Interviewer: The target is a putative transcriptional regulator from bacteria.

Target sequence: MTTYQEADRWHAIADGTRRSILERLAAAGPCAVGELARGLPVSRPAVSQHLKVLKSAGLVCDRAEGTRRVYHLDPRGIQAMRDELDRFWARALTDFKQTVEQSMKEDR

Starting minibinder sequence: SELVELQVFFFRADAQIVKENVETANRKELEQMLRNLERTAKNVEKAIKASDISKKEARRIRKKVSKTYKELKARILEALS

Backbone model:
Amino acid sequence: MTTYQEADRWHAIADGTRRSILERLAAAGPCAVGELARGLPVSRPAVSQHLKVLKSAGLVCDRAEGTRRVYHLDPRGIQAMRDELDRFWARALTDFKQTVEQSMKEDR
Amino acid sequence: SELVELQVFFFRADAQIVKENVETANRKELEQMLRNLERTAKNVEKAIKASDISKKEARRIRKKVSKTYKELKARILEALS
């Protein structure tokens, strides 16, 4: 059982390369490091380091396939991020409504 | 629009999770995957409506999301049957 922190997940996706890795896994499914590196403008060692950060944040899992490590999305981390975004979206709409209502009062 | 792109990512991620797990998931997991897929599809639509993306881009995204959602919902329902 792995416990994930909200801040760690959001910091993990702050980097453009890590977002690209996640998008590739979402679009094409499980990939090995070399396969990811060929599709990105970064070195294989850089991709490997990014995957370690994503795995530590609970956004990807890996498994051994022979001599290769294959990475895929972690459903639990993706669900946690989605739930966090949904809460943020609901709060942002509430804050926007409050701002509009306050602006209307001030225009008087 | 950054919010549209983020919601499209979550929909694609949920879709890929269905593809990877639908054949081995238990009933509770299948039901959760369907709820997640439906929720993120709806969230993409909400994001589009709140955005200033072009009609052409909105149409492209809607078409792709609708096609994927229908296909994967059918696979989940078959696995539940």

Designer: All structures and effects on binding here are computed by a model, and none is measured.

Interviewer: The first trial makes two mutations in the binder, Ala13Val and Gln32Glu. What happens?

Designer: The pair is expected to reduce affinity sharply. In the parent sequence, Ala13 on the first helix grazes the target's Ala26, Leu73 and Ile78, and Gln32 on the second just reaches its Gln79. The variant cannot be placed with confidence. Branched valine may crowd that nonpolar patch, but the new charge could also be responsible.

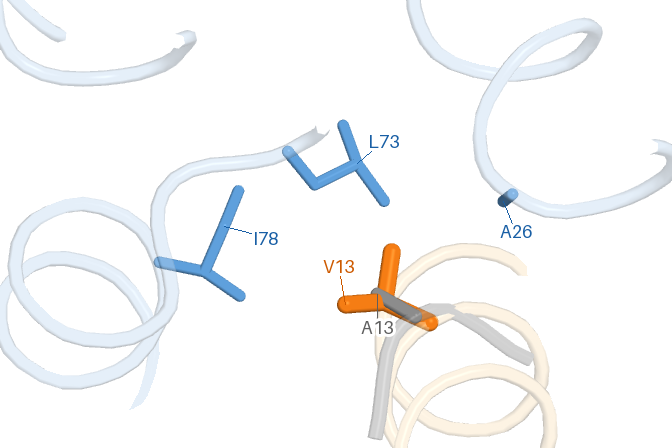
Ala13Val near the target's Ala26, Leu73 and Ile78, with the old side chain gray, the new one orange and target residues blue. Here and below, any dashes link polar atoms that lie close in one sampled model; some don't hold up in repeat predictions, and the text doesn't count them.

Interviewer: What about Asn36His with Arg39Glu, both on the second helix?

Designer: Together they are expected to reduce affinity. Asn36 rests against the target's Arg82 and hydrogen-bonds to it; histidine does the same and also engages Gln79. Arg39 forms a salt bridge with the target's Asp86, whereas glutamate pairs with Arg82 and brings a negative charge close to Asp86. That repulsion may outweigh the gains.

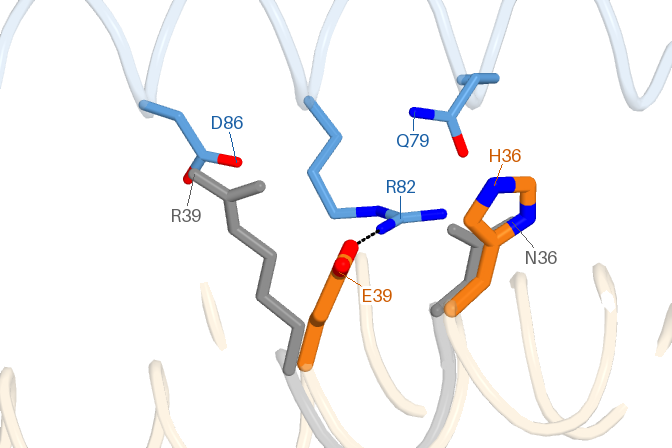
Asn36His and Arg39Glu beside the target's Gln79, Arg82 and Asp86.

Interviewer: And Arg39Lys on its own?

Designer: Here the prediction is reduced affinity. Arginine's salt bridge to the target's Asp86 gives way to an uncertain binding position, even though the positive charge remains. Lysine is shorter and has fewer hydrogen-bonding options, but the contacts offer no firm explanation.

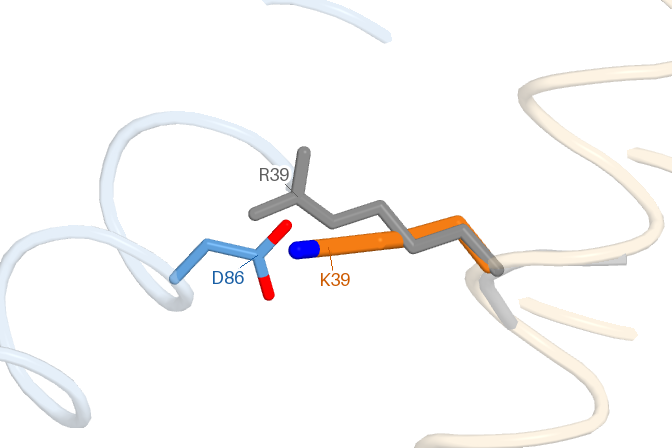
Arg39Lys with the target's Asp86.

Interviewer: How do Gln7Leu and Gln16Asn fare on the first helix?

Designer: A large reduction in affinity is expected. Gln7 only brushes the target's Leu85, while Gln16 lies against its Ala26 and Gly29, where a helix runs into a loop. No reliable complex emerges for the variant. Asparagine may be too short to reach that surface, though the leucine's effect cannot be separated out.

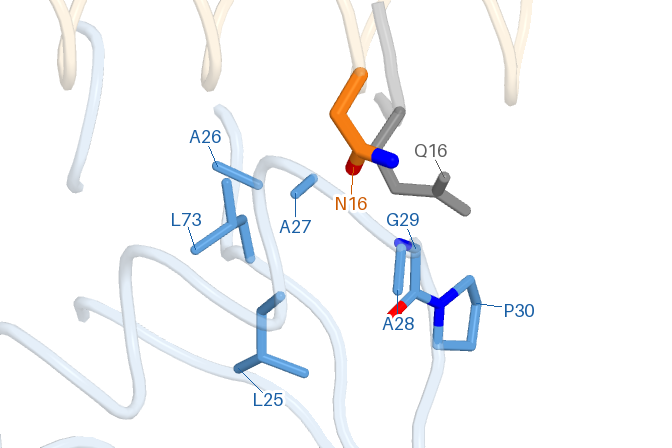
Gln16Asn near the target's Leu25 to Pro30 and Leu73.

Interviewer: What does Thr40Ser do?

Designer: It is expected to reduce affinity greatly. Thr40, on the second helix, sits against the target's Arg82, and with serine the model finds no dependable arrangement. Serine keeps the hydroxyl but lacks the methyl, which suggests that this small nonpolar group helps support the arginine's long side chain.

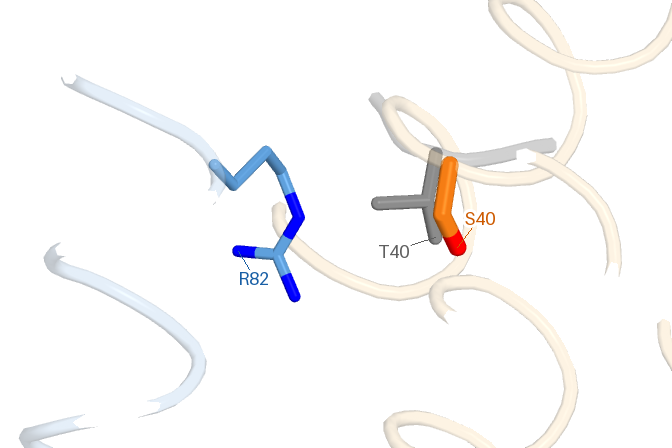
Thr40Ser beside the target's Arg82.

Interviewer: Suppose Glu20Lys is combined with Arg39Glu.

Designer: Affinity is expected to be reduced. Glu20, on the first helix, leans on the target's Pro30, and Arg39 pairs with its Asp86. After both charges are reversed, the binder sits differently and neither new residue holds a lasting contact. Losing the salt bridge plausibly contributes. With no mutation kept so far, the starting design is still the parent sequence.

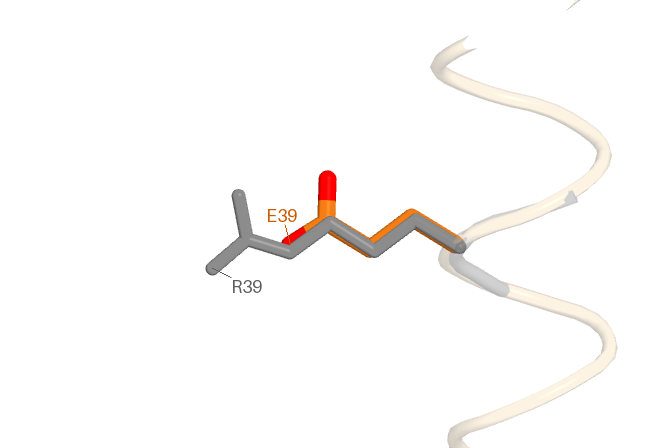
Arg39Glu with the old binder laid onto the new pose, and no target residue near enough to draw.

Interviewer: What comes of Gln16Ile?

Designer: The model points to much reduced affinity. Glutamine's contact with the target's Ala26 and Gly29 is replaced by no trustworthy placement at all. Isoleucine branches near the backbone and has no polar tip, so it may be ill suited to a surface with exposed backbone groups.

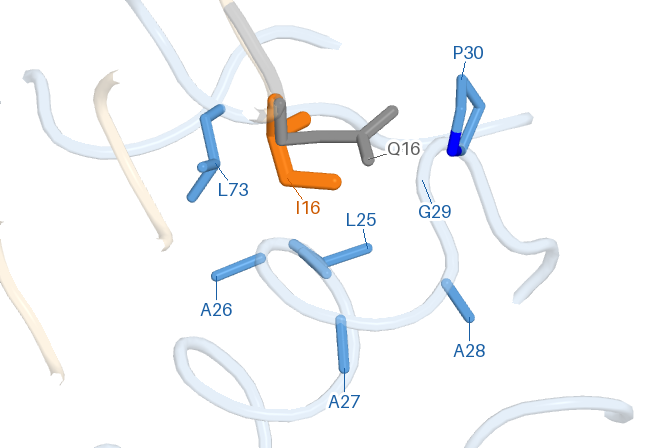
Gln16Ile laid onto the earlier design's pose, near the target's Leu25 to Pro30 and Leu73.

Interviewer: And Glu5Lys together with Gln16Arg?

Designer: These are expected to enhance affinity, and the variant becomes the parent sequence. Position 5, on the first helix, makes no persistent target contact with either residue. Arg16 keeps glutamine's contacts with the target's Ala26 and Gly29, reaches Leu73, and hydrogen-bonds to the backbone of Ala26 and Ala27. Carbonyls at the end of a helix are natural partners for arginine, so it is the likelier contributor, although this trial does not isolate it.

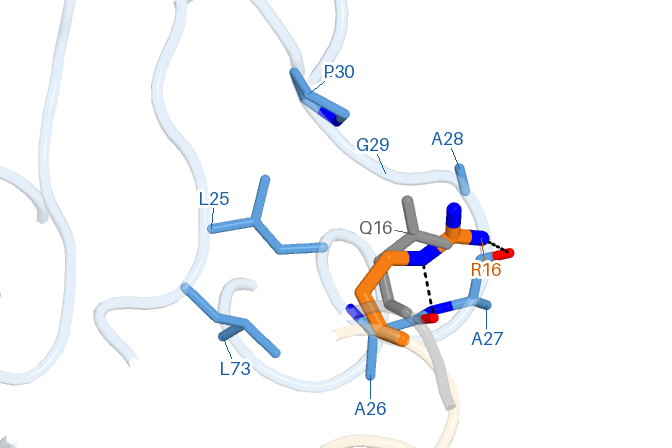
Gln16Arg near the target's Leu25 to Pro30 and Leu73.

Interviewer: What happens with Arg39Lys and Leu72Ile in that background?

Designer: Enhanced affinity is expected, so both join the parent sequence. In this background Arg39 forms salt bridges with the target's Asp83 and Asp86, but also presses against its positively charged Arg82. Lysine touches and pairs with Asp86 alone, perhaps easing that repulsion. Position 72, on the third helix, has no regular target contact before or after. Since Arg39Lys alone is predicted to hurt the starting design, any benefit seems to depend on the background or on Ile72.

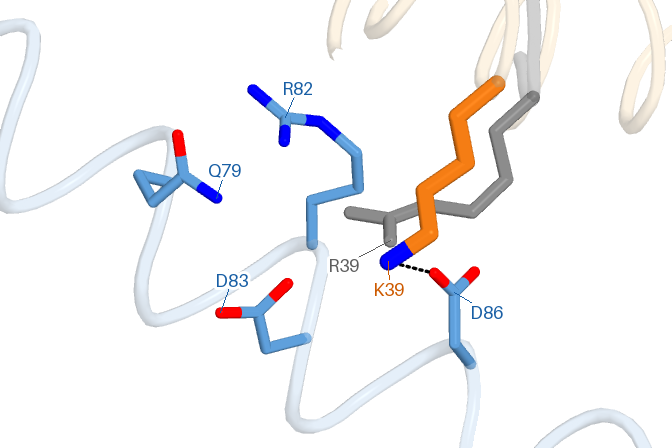
Arg39Lys among the target's Gln79, Arg82, Asp83 and Asp86.

Interviewer: Where do Gln7Arg and Gln32Met lead?

Designer: They are expected to leave affinity essentially unchanged, and neither is kept. Where Gln7 skims the target's Leu85, arginine settles against it and adds a salt bridge to Asp86. The binder's Leu3 also gains contact with Leu85. However, Met32 gives up glutamine's light touch on the target's Gln79, and the binder's Asn36 loses a hydrogen bond to that residue. The gains and losses may cancel.

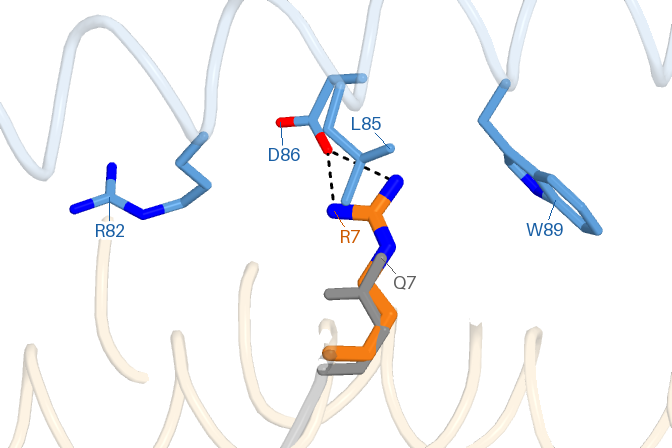
Gln7Arg near the target's Arg82, Leu85, Asp86 and Trp89.

Interviewer: What is the effect of Phe10Leu?

Designer: This mutation is expected to enhance affinity and is carried forward. Phe10, on the first helix, lies against the target's Ile78, Met81, Arg82 and Leu85. Leucine retains only Met81 and Leu85, and the binder's Asn36 loses its hydrogen bond to Gln79. Those losses do not explain a gain. Possibly a smaller hydrophobic side chain lets the helices sit together more comfortably.

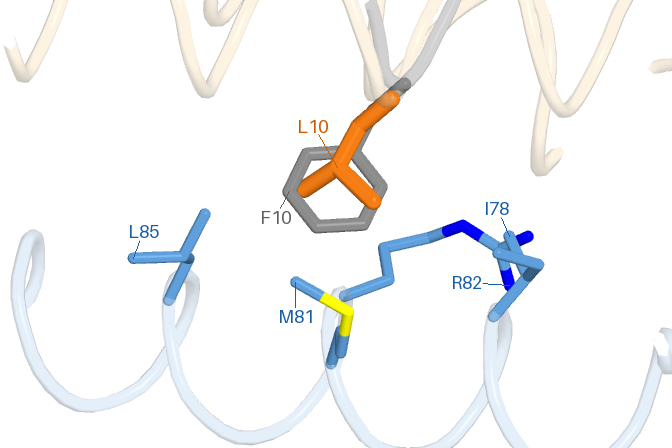
Phe10Leu beside the target's Ile78, Met81, Arg82 and Leu85.

Interviewer: How about Ala13Ile with Ala50Leu?

Designer: Expect a steep reduction in affinity. Position 13 extends its contact from the target's Ile78 to Leu73, and position 50, on the second helix, from Trp89 to Leu93. Elsewhere, though, the binder's Leu6 leaves the target's Leu85, its Phe9 leaves Ile78, and its Asn43 stops hydrogen-bonding to Asp86. The extra bulk at either site may wedge the surfaces apart.

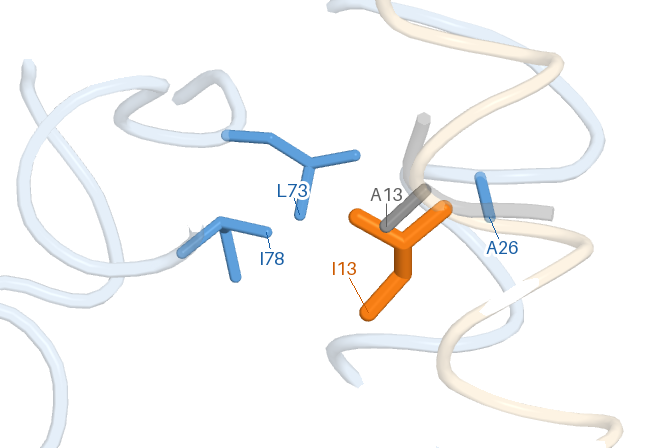
Ala13Ile near the target's Ala26, Leu73 and Ile78.

Interviewer: What follows from Arg12Lys and Arg16His?

Designer: Affinity is expected to be far lower. Arg12, on the first helix, has only a glancing contact with the target's Ala26, while Arg16 hydrogen-bonds to the backbone there. The variant's position on the target is unresolved. Histidine's shorter reach and usually neutral ring are a plausible cause, without ruling out the lysine.

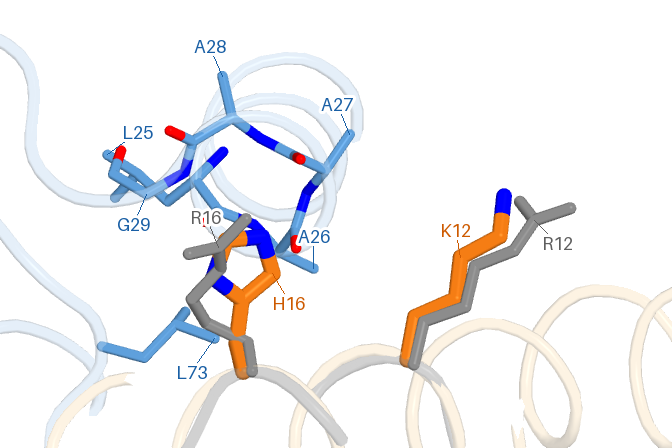
Arg16His and Arg12Lys laid onto the earlier design's pose, near the target's Leu25 to Gly29 and Leu73.

Interviewer: And Arg16Gln, which restores the starting residue?

Designer: The reversal is expected to reduce affinity. Glutamine still touches the target's Ala26 and Gly29, but the backbone hydrogen bonds and the Leu73 contact disappear. Because nothing else is mutated, this supports arginine's own contribution to the earlier predicted gain.

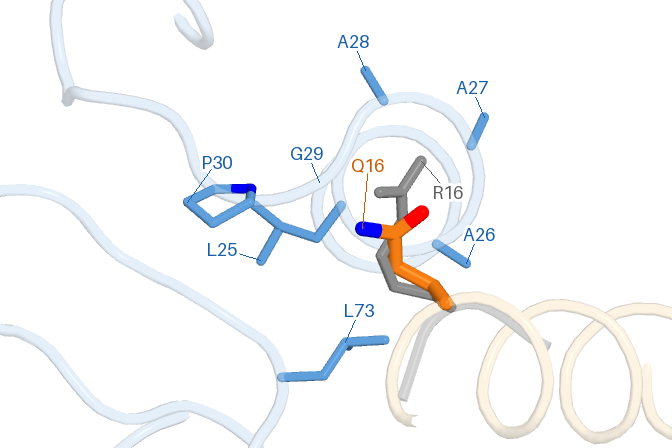
Arg16Gln near the target's Leu25 to Pro30 and Leu73.

Interviewer: How does Arg16Ser compare with the parent sequence?

Designer: With serine, the expected reduction in affinity is large. It touches the target's Ala26 and hydrogen-bonds to its backbone, but misses Ala27, Gly29 and Leu73. Glutamine fares better without such a bond, so length and surface coverage appear to matter as well.

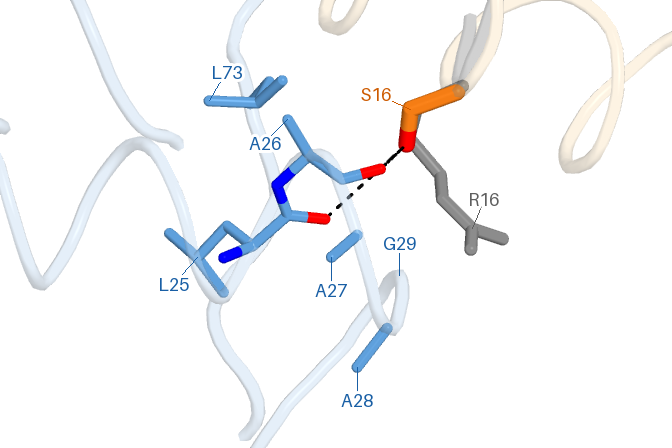
Arg16Ser near the target's Leu25 to Gly29 and Leu73.

Interviewer: What about Gln7Ser alongside Arg16Leu?

Designer: They are expected to reduce affinity severely. Gln7 lightly meets the target's Leu85 and Trp89, Arg16 binds the backbone of its Ala26 and Ala27, and the variant has no convincing placement. Leucine's side chain cannot donate hydrogen bonds, which fits the pattern at position 16, though serine may share the blame.

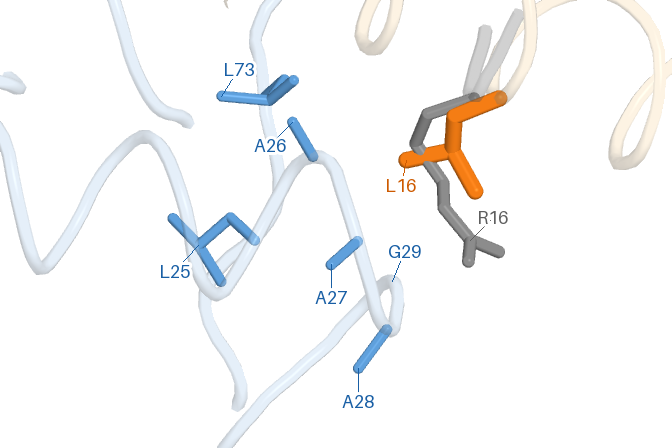
Arg16Leu near the target's Leu25 to Gly29 and Leu73.

Interviewer: And Glu20Leu with Lys39Asn?

Designer: Greatly reduced affinity is the prediction. Glu20 rests on the target's Pro30, but leucine meets Phe88 instead, suggesting that the binder has shifted. Short, neutral Asn39 loses lysine's salt bridge to Asp86 and finds no stable partner, while the binder's Arg16 loses touch with Leu73. Either mutation could drive this, and neither is kept.

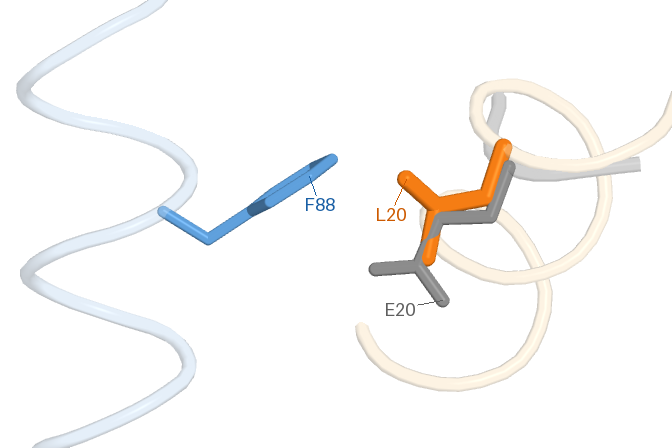
Glu20Leu with the target's Phe88, the old binder laid onto the new pose.

Interviewer: Which design comes out best overall?

Designer: The one carrying Glu5Lys, Phe10Leu, Gln16Arg, Arg39Lys and Leu72Ile. It is expected to enhance affinity greatly over the starting design, and its interface is modelled with confidence.

Final sequence: SELVKLQVFLFRADARIVKENVETANRKELEQMLRNLEKTAKNVEKAIKASDISKKEARRIRKKVSKTYKEIKARILEALS

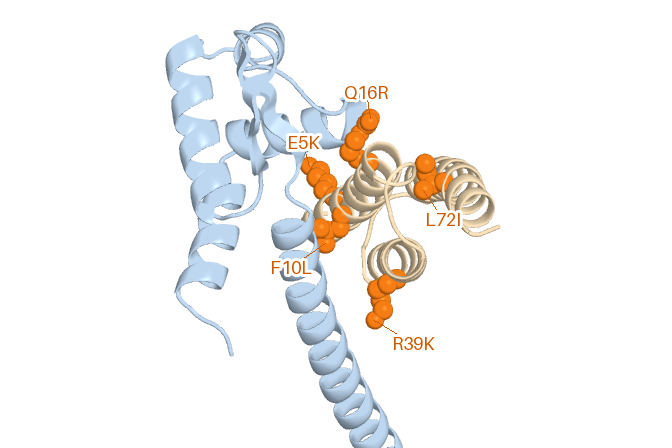
The final complex, with the target pale blue, the binder pale orange and side chains that differ from the start as orange spheres.

Interviewer: So what does this target want from a binder?

Designer: The predictions favor a hydrophobic face on the binder's first helix. Its Leu3 meets the target's Phe88 and Trp89, Leu6 meets Trp10 and Leu85, and Phe9 covers Leu22, Glu23, Ala26 and Ile78. Leucine is preferred to phenylalanine at position 10, against Met81 and Leu85, while Ala13 and Ile17 flank Ile78. Position 16 does best with arginine, long and able to hydrogen-bond to the backbone of the target's Ala26 and Ala27, with the binder's Glu20 resting on Pro30 nearby.

They also favor polar partners for the target's charges. The binder's Asp14, Asn36 and Thr40 surround Arg82, and a positive residue at position 39 joins Asn43 in holding Asp86, with the choice of lysine or arginine depending on context. Further along, the binder's Asn43, Lys46, Ala47 and Ala50 lie against Trp89.

The predictions argue against short or purely hydrophobic residues at position 16 and serine at 40. From paired mutations, they also caution against losing the positive charge at 39 and adding bulk at 13 or 50, where new contacts can come at the expense of existing ones.